# Antibody variants against a YlxR domain-containing protein

The target, a YlxR domain-containing protein from Bacillota (possibly a single domain of it): MRKIPQRTCIVCGEKIDKKNLIRVVKNKEGEVFYDPTGKANGRGAYLCGSDECTEAILKKNALNRAFKMEIDEAVKLKIMDDVKNAKK

The starting binder, an antibody Fv: VH: EVQLVQSGAEVKKPGESLKISCKGSGYDFEDYDIGWVRQMPGKGLEWMGLIDIADDFAEYSPSFQGQVTISADKSITTAYLQWSSLKASDTAMYYCARLDNVTTGTLDSWGQGTLVTVSS VL: DIVMTQTPLSSPVTLGQPASISCRSSQSLQNYEGIYLLSWLQQRPGQPPRLLIYEASTRFSGVPDRFSGSGAGTDFTLKISRVEAEDVGVYYCMQTLLIPLTFGGGTKVEIK

Structure prediction before any mutation:
Amino acid sequence: MRKIPQRTCIVCGEKIDKKNLIRVVKNKEGEVFYDPTGKANGRGAYLCGSDECTEAILKKNALNRAFKMEIDEAVKLKIMDDVKNAKK
Amino acid sequence: EVQLVQSGAEVKKPGESLKISCKGSGYDFEDYDIGWVRQMPGKGLEWMGLIDIADDFAEYSPSFQGQVTISADKSITTAYLQWSSLKASDTAMYYCARLDNVTTGTLDSWGQGTLVTVSS
Amino acid sequence: DIVMTQTPLSSPVTLGQPASISCRSSQSLQNYEGIYLLSWLQQRPGQPPRLLIYEASTRFSGVPDRFSGSGAGTDFTLKISRVEAEDVGVYYCMQTLLIPLTFGGGTKVEIK
Repeated sequence: MRKIPQRTCIVCGEKIDKKNLIRVVKNKEGEVFYDPTGKANGRGAYLCGSDECTEAILKKNALNRAFKMEIDEAVKLKIMDDVKNAKK
Repeated sequence: EVQLVQSGAEVKKPGESLKISCKGSGYDFEDYDIGWVRQMPGKGLEWMGLIDIADDFAEYSPSFQGQVTISADKSITTAYLQWSSLKASDTAMYYCARLDNVTTGTLDSWGQGTLVTVSS
Repeated sequence: DIVMTQTPLSSPVTLGQPASISCRSSQSLQNYEGIYLLSWLQQRPGQPPRLLIYEASTRFSGVPDRFSGSGAGTDFTLKISRVEAEDVGVYYCMQTLLIPLTFGGGTKVEIK
């Protein structure tokens, strides 16, 4: 059996199969966005998709920690909204 | 036991290319970043950049963007730092270090260093 | 970029006496969990750096308890309670809150 790739949620620390995780990417231009395809070029930060972990994007600055960068609040709000809409 | 073993010292001339290596062992190589740090003779430490092994994605300090290439080969658990055209000012000690974003939040294992000497 | 300022540049110390090294950052090193992402490194002569302290005050595995870290916000201190001959070297503070990672200028500890 091939090993299924896993990633760790940046908020709760749970290790989950990569295909079941939500991916946010930082590309080489420094842009940060929700990646619904899982294939955008860049550094990935992964979330489990729970409401608590999704809201940590804005409430706890979880992406700032994951990417070690300052991120505009408007960008974090858009990403959080995109992630919430994708779960519907 | 976590170990980072770097390639040996290099003596080069200006204009030559160079690729130095950092082999990790004793841990799951894909779970961590590998960073590169320069120490010029008699000077302090300078961050050069890192490679995110899991996503195969390099990030550079602005001072080093376009000056070096950071890469990795997961199959042999090895990260690389390379120059296409060395300058005398590249003479320095170069360290690789493991960035542990989970437990320590810092550079918690260091290679032994690779001395690069570039002279005409 | 976060600027890290270390003092003193040199700390000559009598064997068996304490040493204290200061590090100041240009902005708070606190993450969203309230943790300070400040580390201390030791570089003995002719050796690579090694991690001593992370998260401002947590000793890394294998580090003797004579090394202690303290501080909050932008002000941090490394203390060596009783300096031994093997403690000679250069000590660096380092922040890992934001990329690029940045280092203090170093403090040379030597026996006088």

Binder residues carry the prefix H: for the heavy chain or L: for the light chain, and target residues have no prefix. Numbering is sequential along each chain and follows no antibody scheme.

The site is rich in lysine and arginine. In the starting complex, the heavy chain forms salt bridges with Lys15, Arg23, Lys26 and Arg43, while the light chain meets Lys60, the helical Arg65, and the loop residues Lys68 and Met69. All structures here, and all gains, losses and ties, are computed estimates rather than measurements. Each variant is made from, and compared with, the best design so far, called the incumbent.

## 1. L:Leu37 to Glu

L:Leu37, in CDR-L1, has no lasting contact with the target. With glutamate in its place, predicted binding is improved, and the variant becomes the incumbent.

L:Glu37 forms a salt bridge with Arg65, which gives up its contacts with L:Tyr32. Elsewhere, H:Leu99 and the backbone of H:Gly105 engage Lys68. The gain probably comes from turning an unused side chain into a charge partner for the arginine.

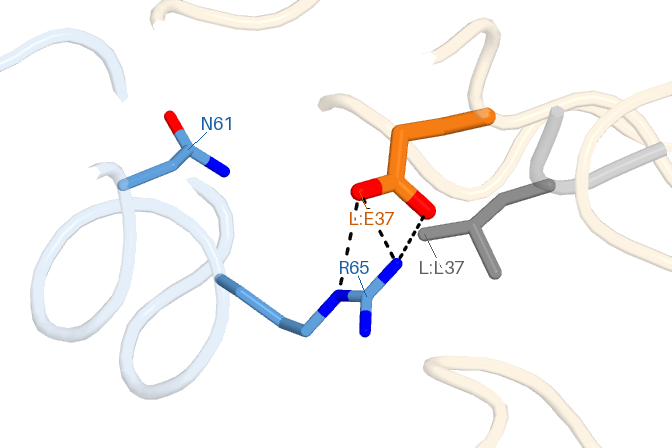
L:Leu37 to Glu beside Asn61 and Arg65, with the old side chain gray, the new one orange and target residues blue. The close-ups each come from a single predicted structure, whose polar contacts are dashed; the text goes by what most predictions agree on, which may be fewer bonds.

## 2. L:Glu33 to Tyr

In the incumbent, L:Glu33 of CDR-L1 lies against Lys60 and Asn61 and hydrogen-bonds to the Asn61 backbone. The tyrosine variant is predicted to bind more weakly and is set aside.

Tyrosine still touches Lys60, but its hydrogen bond goes to the backbone of Val11, and H:Gly105 loses its bond to Lys68. The new contact apparently does not repay the loss of the charge and the hold on Asn61.

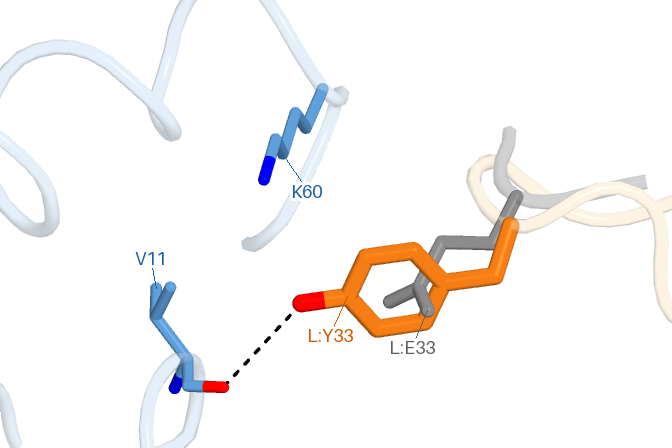
L:Glu33 to Tyr near Val11 and Lys60, with the old binder superimposed on the new pose.

## 3. L:Tyr32 to Ile

The neighbouring L:Tyr32 also rests on Lys60 and Asn61, and its backbone hydrogen-bonds to Asn61. The isoleucine variant scores above the incumbent and replaces it.

Isoleucine covers the same residues without that bond. On the heavy chain, H:Asp31 gains a hydrogen bond to Thr8, and H:Asp52 trades its Arg43 salt bridge for a bond to the Gly44 backbone. Removing the bulky ring may let the whole Fv settle more comfortably.

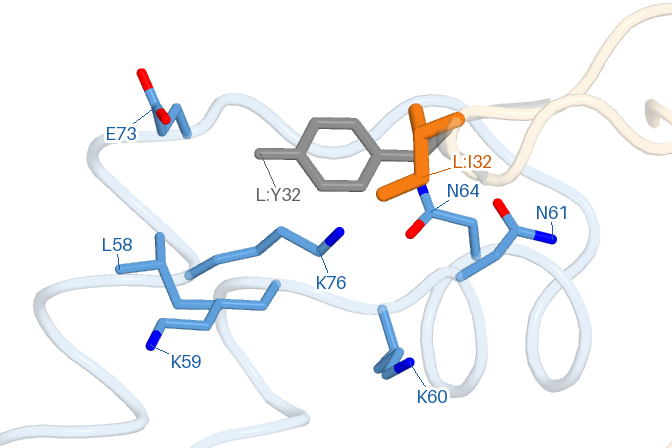
L:Tyr32 to Ile, with Lys60, Asn61 and surrounding target residues.

## 4. H:Asp55 to Glu

H:Asp55, in CDR-H2, forms a salt bridge with Arg23, touches Arg43 and Tyr46, and hydrogen-bonds to Tyr46 and the Gly44 backbone. Lengthening it to glutamate leaves predicted binding essentially unchanged, so the incumbent stays.

Glutamate keeps the Arg23 bridge and adds one to Arg7, but the Gly44 hydrogen bond goes, as does the bond from the H:Val102 backbone to Arg65. Gains and losses seem to cancel.

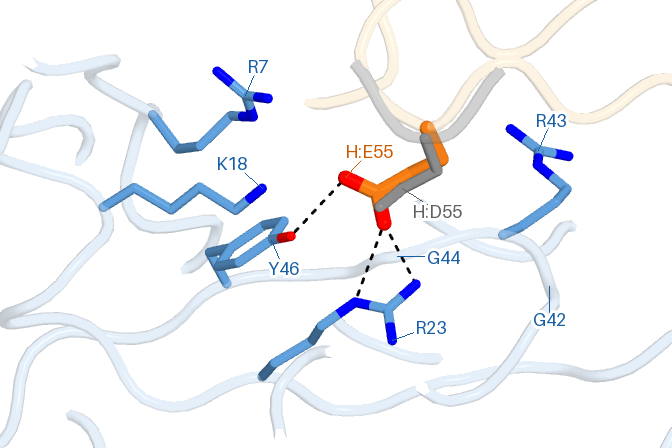
H:Asp55 to Glu among Arg7, Arg23, Arg43, Gly44 and Tyr46.

## 5. H:Leu99 to Ile

H:Leu99, in CDR-H3, sits against Lys68. Its isomer isoleucine gives a variant that scores far below the incumbent, and leucine is retained.

Isoleucine makes no stable target contact. Further along the loop, H:Asn101 leaves Ala66, and the backbones of H:Val102 and H:Thr103 lose their hydrogen bonds to Arg65. Leucine's particular shape probably both reaches the lysine and supports the loop, which equal hydrophobicity cannot guarantee.

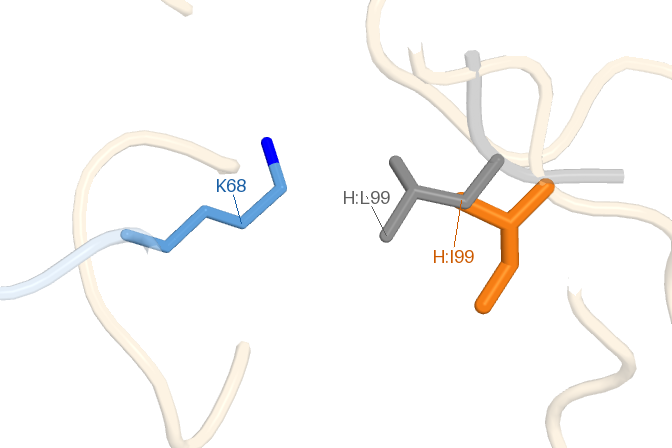
H:Leu99 to Ile, shown with Lys68.

## 6. L:Glu33 to Asn

This mutation puts a shorter, neutral amide where L:Glu33 contacts Lys60 and Asn61. Predicted binding is reduced, and glutamate stays.

Asparagine preserves the packing and hydrogen bond with Asn61 but no longer reaches Lys60. Since tyrosine keeps Lys60 and loses Asn61, the position seems to favor a side chain that serves both, plausibly helped by a negative charge near the lysine.

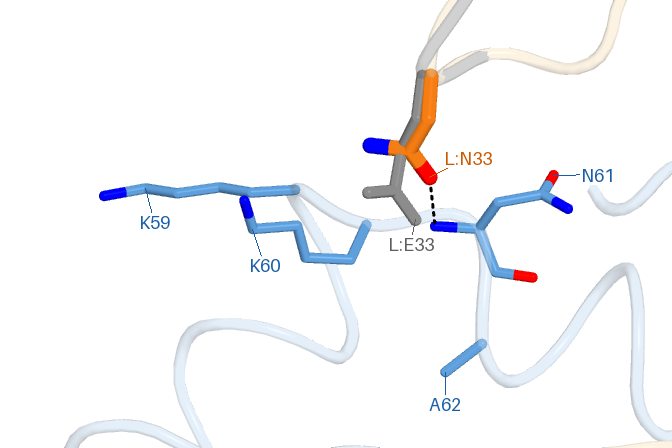
L:Glu33 to Asn beside Lys59, Lys60, Asn61 and Ala62.

## 7. L:Glu33 to Trp

The same glutamate, lying against Lys60 and Asn61, now becomes tryptophan. This variant is predicted to bind far worse and is dropped.

The pose shifts, with tryptophan resting on Ile10 and Val11 and bonding to the Val11 backbone. The heavy chain loses the H:Asp28 salt bridge to Lys15, along with hydrogen bonds to Thr8 and Gly44. Accommodating the large ring appears to cost contacts across the interface.

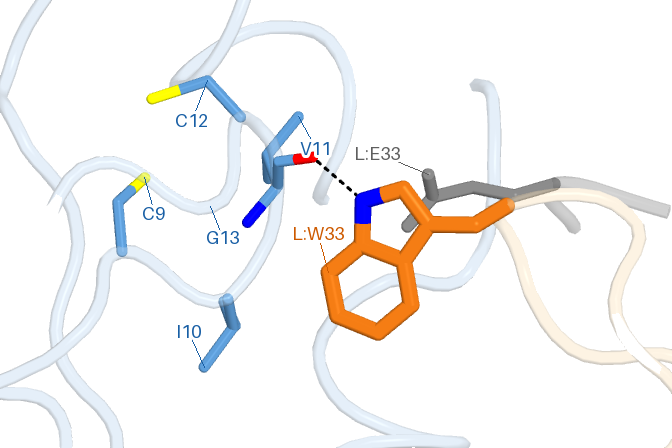
L:Glu33 to Trp near Ile10 and Val11, with the old binder superimposed on the new pose.

## 8. H:Glu59 to Trp

H:Glu59, in CDR-H2, forms salt bridges with Lys26 and Arg43. With tryptophan here, the design scores below the incumbent and is not kept.

The indole finds no lasting partner on the target. The simplest reading is that the mutation removes useful charge pairing and supplies nothing in return.

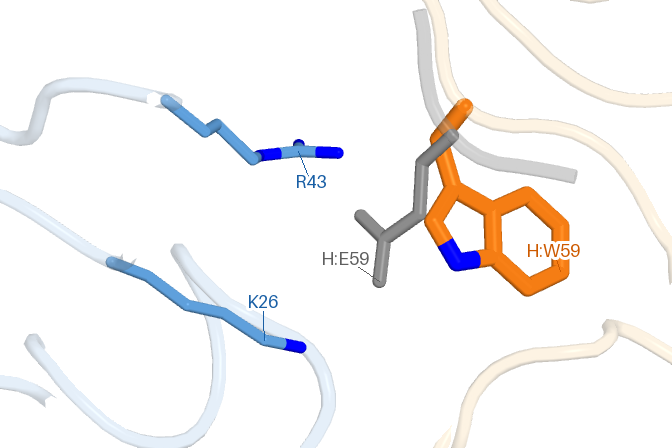
H:Glu59 to Trp, shown with Lys26 and Arg43.

## 9. L:Ile32 to Gln

Polar glutamine replaces L:Ile32, which leans on Lys60 and Asn61. The variant scores about level with the incumbent, and isoleucine remains.

Glutamine hydrogen-bonds to Lys76 and the backbones of Leu58 and Lys59. It also touches Asn61 and bonds to it through its own backbone. Such bonds may do little more than replace those the same groups would make with water.

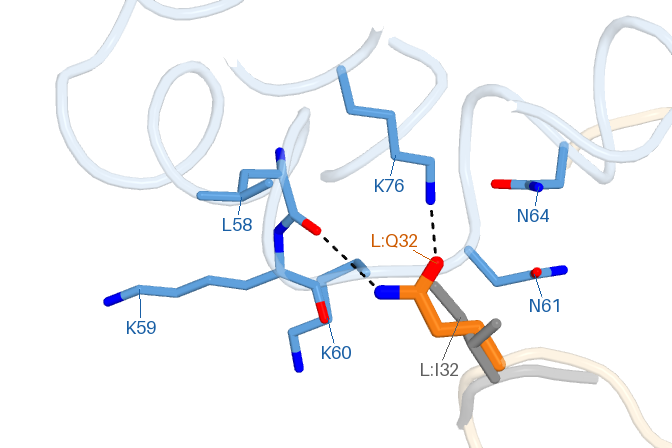
L:Ile32 to Gln among Leu58, Lys59, Lys60, Asn61 and Lys76.

## 10. H:Leu99 to Gly

Glycine removes the side chain with which H:Leu99 touches Lys68. Predicted binding is greatly reduced, and the incumbent stands.

Glycine holds no contact with the target. H:Leu50 also parts from Arg43, and hydrogen bonds to Thr8 and Gly44 disappear, although salt bridges form elsewhere. Together with the isoleucine result, this suggests that leucine's fit against Lys68 helps seat the heavy chain.

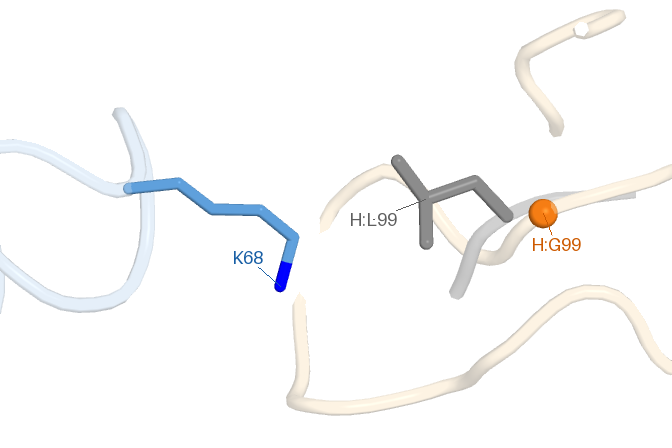
H:Leu99 to Gly, shown with Lys68.

## 11. H:Asp55 to Ser

Small, neutral serine replaces the aspartate that pairs with Arg23 and contacts Arg43, Gly44 and Tyr46. The variant is predicted to bind more tightly and becomes the incumbent.

Serine hydrogen-bonds to Arg23 and the Gly44 backbone. Meanwhile H:Phe57 gains contact with Asn41, H:Glu59 settles against Arg43, and L:Glu33 forms a salt bridge with Lys60. In an already acidic loop, a compact hydroxyl may supply the useful bonds with less crowding or repulsion than either acid.

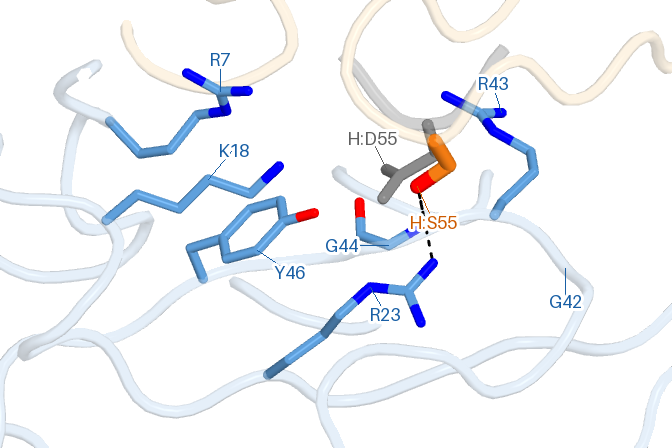
H:Asp55 to Ser among Arg23, Arg43, Gly44 and Tyr46.

## 12. L:Leu98 to Tyr

L:Leu98, in CDR-L3, makes a hydrophobic contact with Met69. Tyrosine brings no appreciable change in predicted binding and is not adopted.

The ring keeps Met69 and extends to Glu70, adding packing and a hydrogen bond. Covering Met69 may be what matters, as the added contacts bring no evident benefit.

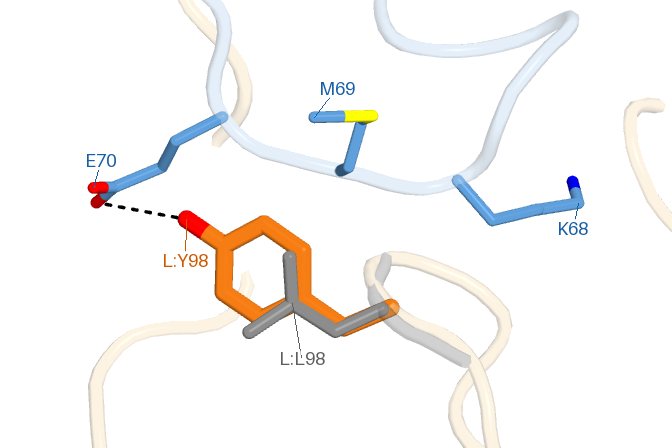
L:Leu98 to Tyr beside Lys68, Met69 and Glu70.

## 13. L:Thr96 to Arg

L:Thr96, also in CDR-L3, hydrogen-bonds to Lys68 through its backbone. The arginine variant is predicted to bind much more weakly, so threonine stays.

Arginine brings its positive charge close to Arg43, and the bond to Lys68 is lost. CDR-H3 also loses its backbone bonds to Arg65 and Lys68. Repulsion and added bulk probably disturb both loops together.

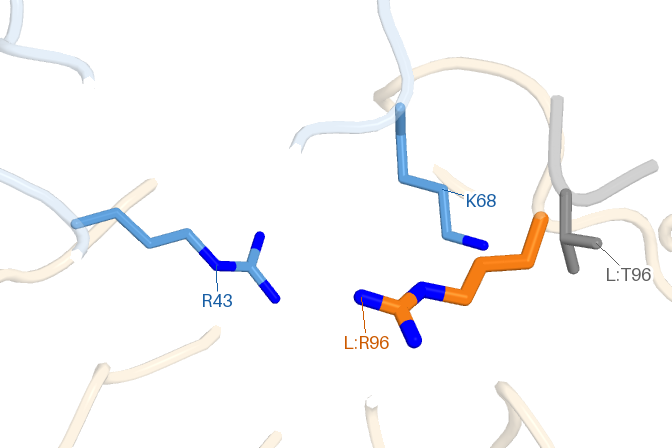
L:Thr96 to Arg, shown with Arg43 and Lys68.

## 14. H:Asp52 to Glu

H:Asp52, in CDR-H2, lies against Arg43 and hydrogen-bonds to the Gly44 backbone. Extended to glutamate, it yields a variant that scores below the incumbent and is discarded.

Glutamate keeps these contacts and also presses on Gly44. However, packing is lost between H:Phe57 and Asn41 and between H:Glu59 and Arg43, as is the H:Thr103 bond to Arg65. The extra methylene may displace its neighbours.

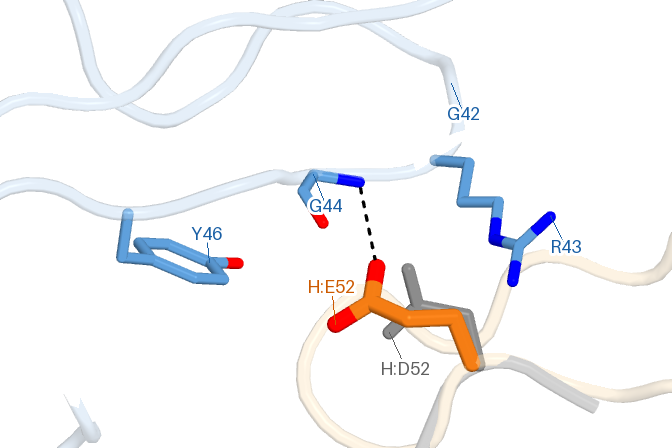
H:Asp52 to Glu beside Gly42, Arg43, Gly44 and Tyr46.

## 15. H:Phe57 to Met

H:Phe57, in CDR-H2, spreads across Lys28, Asn41, Gly42 and Arg43. Methionine reduces predicted binding, and the ring is retained.

The new side chain reaches only Gly42 and Arg43. H:Ser55 loses its bonds to Arg23 and Gly44, and L:Glu33 its bridge to Lys60. A flat ring probably suits the backbone exposed around Gly42 better than a flexible chain does.

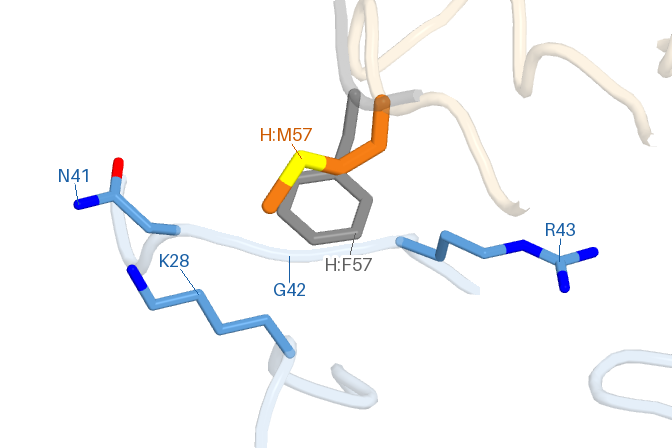
H:Phe57 to Met, with Lys28, Asn41, Gly42 and Arg43.

## 16. L:Ile32 to Val

Valine trims a carbon from L:Ile32, which contacts Lys60 and Asn61. Predicted binding is about the same, leaving the incumbent in place.

Valine touches only Asn61, while L:Glu37 gains a hydrogen bond to that residue. With isoleucine, glutamine and valine performing alike, the earlier gain here likely owes more to removing tyrosine than to any special property of isoleucine.

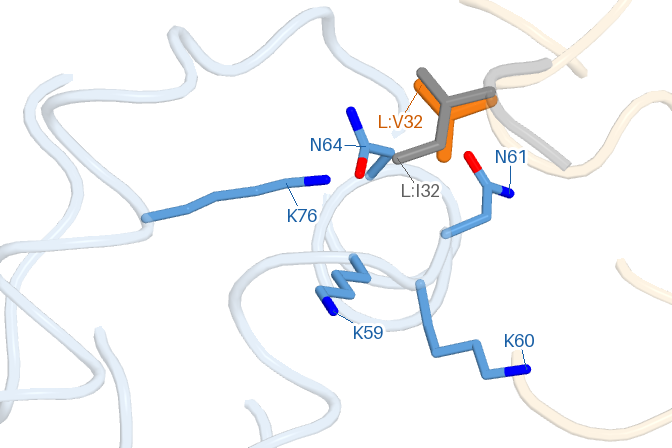
L:Ile32 to Val, with Lys60, Asn61 and nearby target residues.

## 17. H:Asn101 to Gln

H:Asn101, in CDR-H3, rests against Ala66. The glutamine variant roughly ties with the incumbent and is not carried forward.

Glutamine maintains the Ala66 contact, and on the other chain L:Leu101 comes to touch Lys68. There seems to be room for either amide.

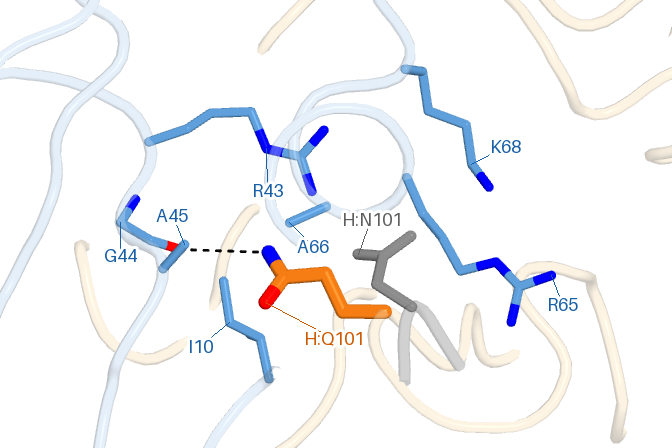
H:Asn101 to Gln among Ile10, Arg43, Arg65, Ala66 and Lys68.

## 18. H:Phe57 to Leu

Branched, aliphatic leucine replaces the ring that spans Lys28 and Asn41 through Arg43. This variant is predicted to bind worse, so phenylalanine stays.

Leucine touches only Gly42. Nearby, H:Leu50 leaves Arg43, H:Asp52 loses its bond to Gly44, and H:Ser55 its bond to Arg23. As with methionine, the losses spread along CDR-H2, suggesting that the ring steadies the loop against the target.

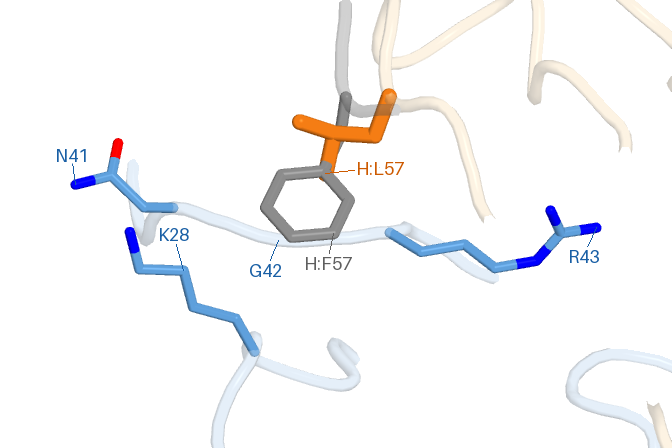
H:Phe57 to Leu, with Lys28, Asn41, Gly42 and Arg43.

## The final design

The best design of the series carries L:Leu37 to Glu, L:Tyr32 to Ile and H:Asp55 to Ser. It scores far above the starting binder, and its interface is predicted with confidence.

Its sequence: VH: EVQLVQSGAEVKKPGESLKISCKGSGYDFEDYDIGWVRQMPGKGLEWMGLIDIASDFAEYSPSFQGQVTISADKSITTAYLQWSSLKASDTAMYYCARLDNVTTGTLDSWGQGTLVTVSS VL: DIVMTQTPLSSPVTLGQPASISCRSSQSLQNIEGIYELSWLQQRPGQPPRLLIYEASTRFSGVPDRFSGSGAGTDFTLKISRVEAEDVGVYYCMQTLLIPLTFGGGTKVEIK

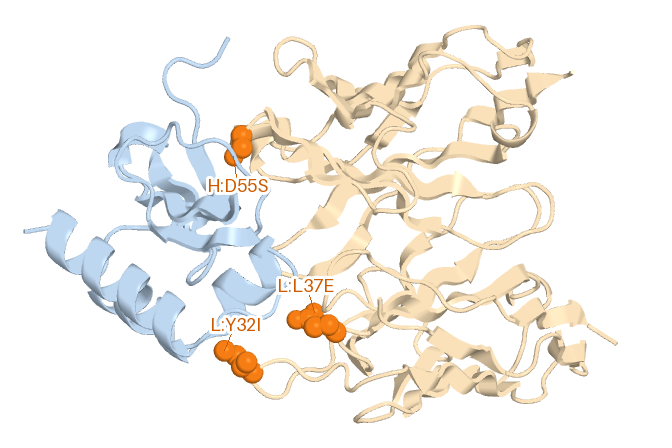
The whole final complex, with the target pale blue, the binder pale orange and the side chains that differ from the start as orange spheres.

## What this target wants from a binder

The predictions favor well-placed acids against this basic surface: L:Glu37 at Arg65, L:Glu33 at Lys60 and Asn61, and H:Glu59 at Lys26 and Arg43. The final model also pairs CDR-H1 acids with Arg7, Lys15 and Arg43, and L:Glu55 with Arg65, though no variant tests them. Near Gly44, short polar side chains are preferred, with aspartate ahead of glutamate at H:52 and serine ahead of aspartate at H:55.

For packing, the models favor an aromatic ring at H:57 over Gly42 and its neighbours, and leucine at H:99 against Lys68, with the backbone bonds from CDR-H3 to Arg65 and Lys68 and from CDR-L3 to Lys68 intact. There is more freedom at L:32 (isoleucine, valine or glutamine), L:98 (leucine or tyrosine) and H:101 (either amide).

The predictions argue against large aromatics at L:32, L:33 and H:59, against arginine at L:96 beside Arg43, and against assuming that a conservative substitution is harmless. A new contact is best judged together with what the rest of the interface gives up to make it.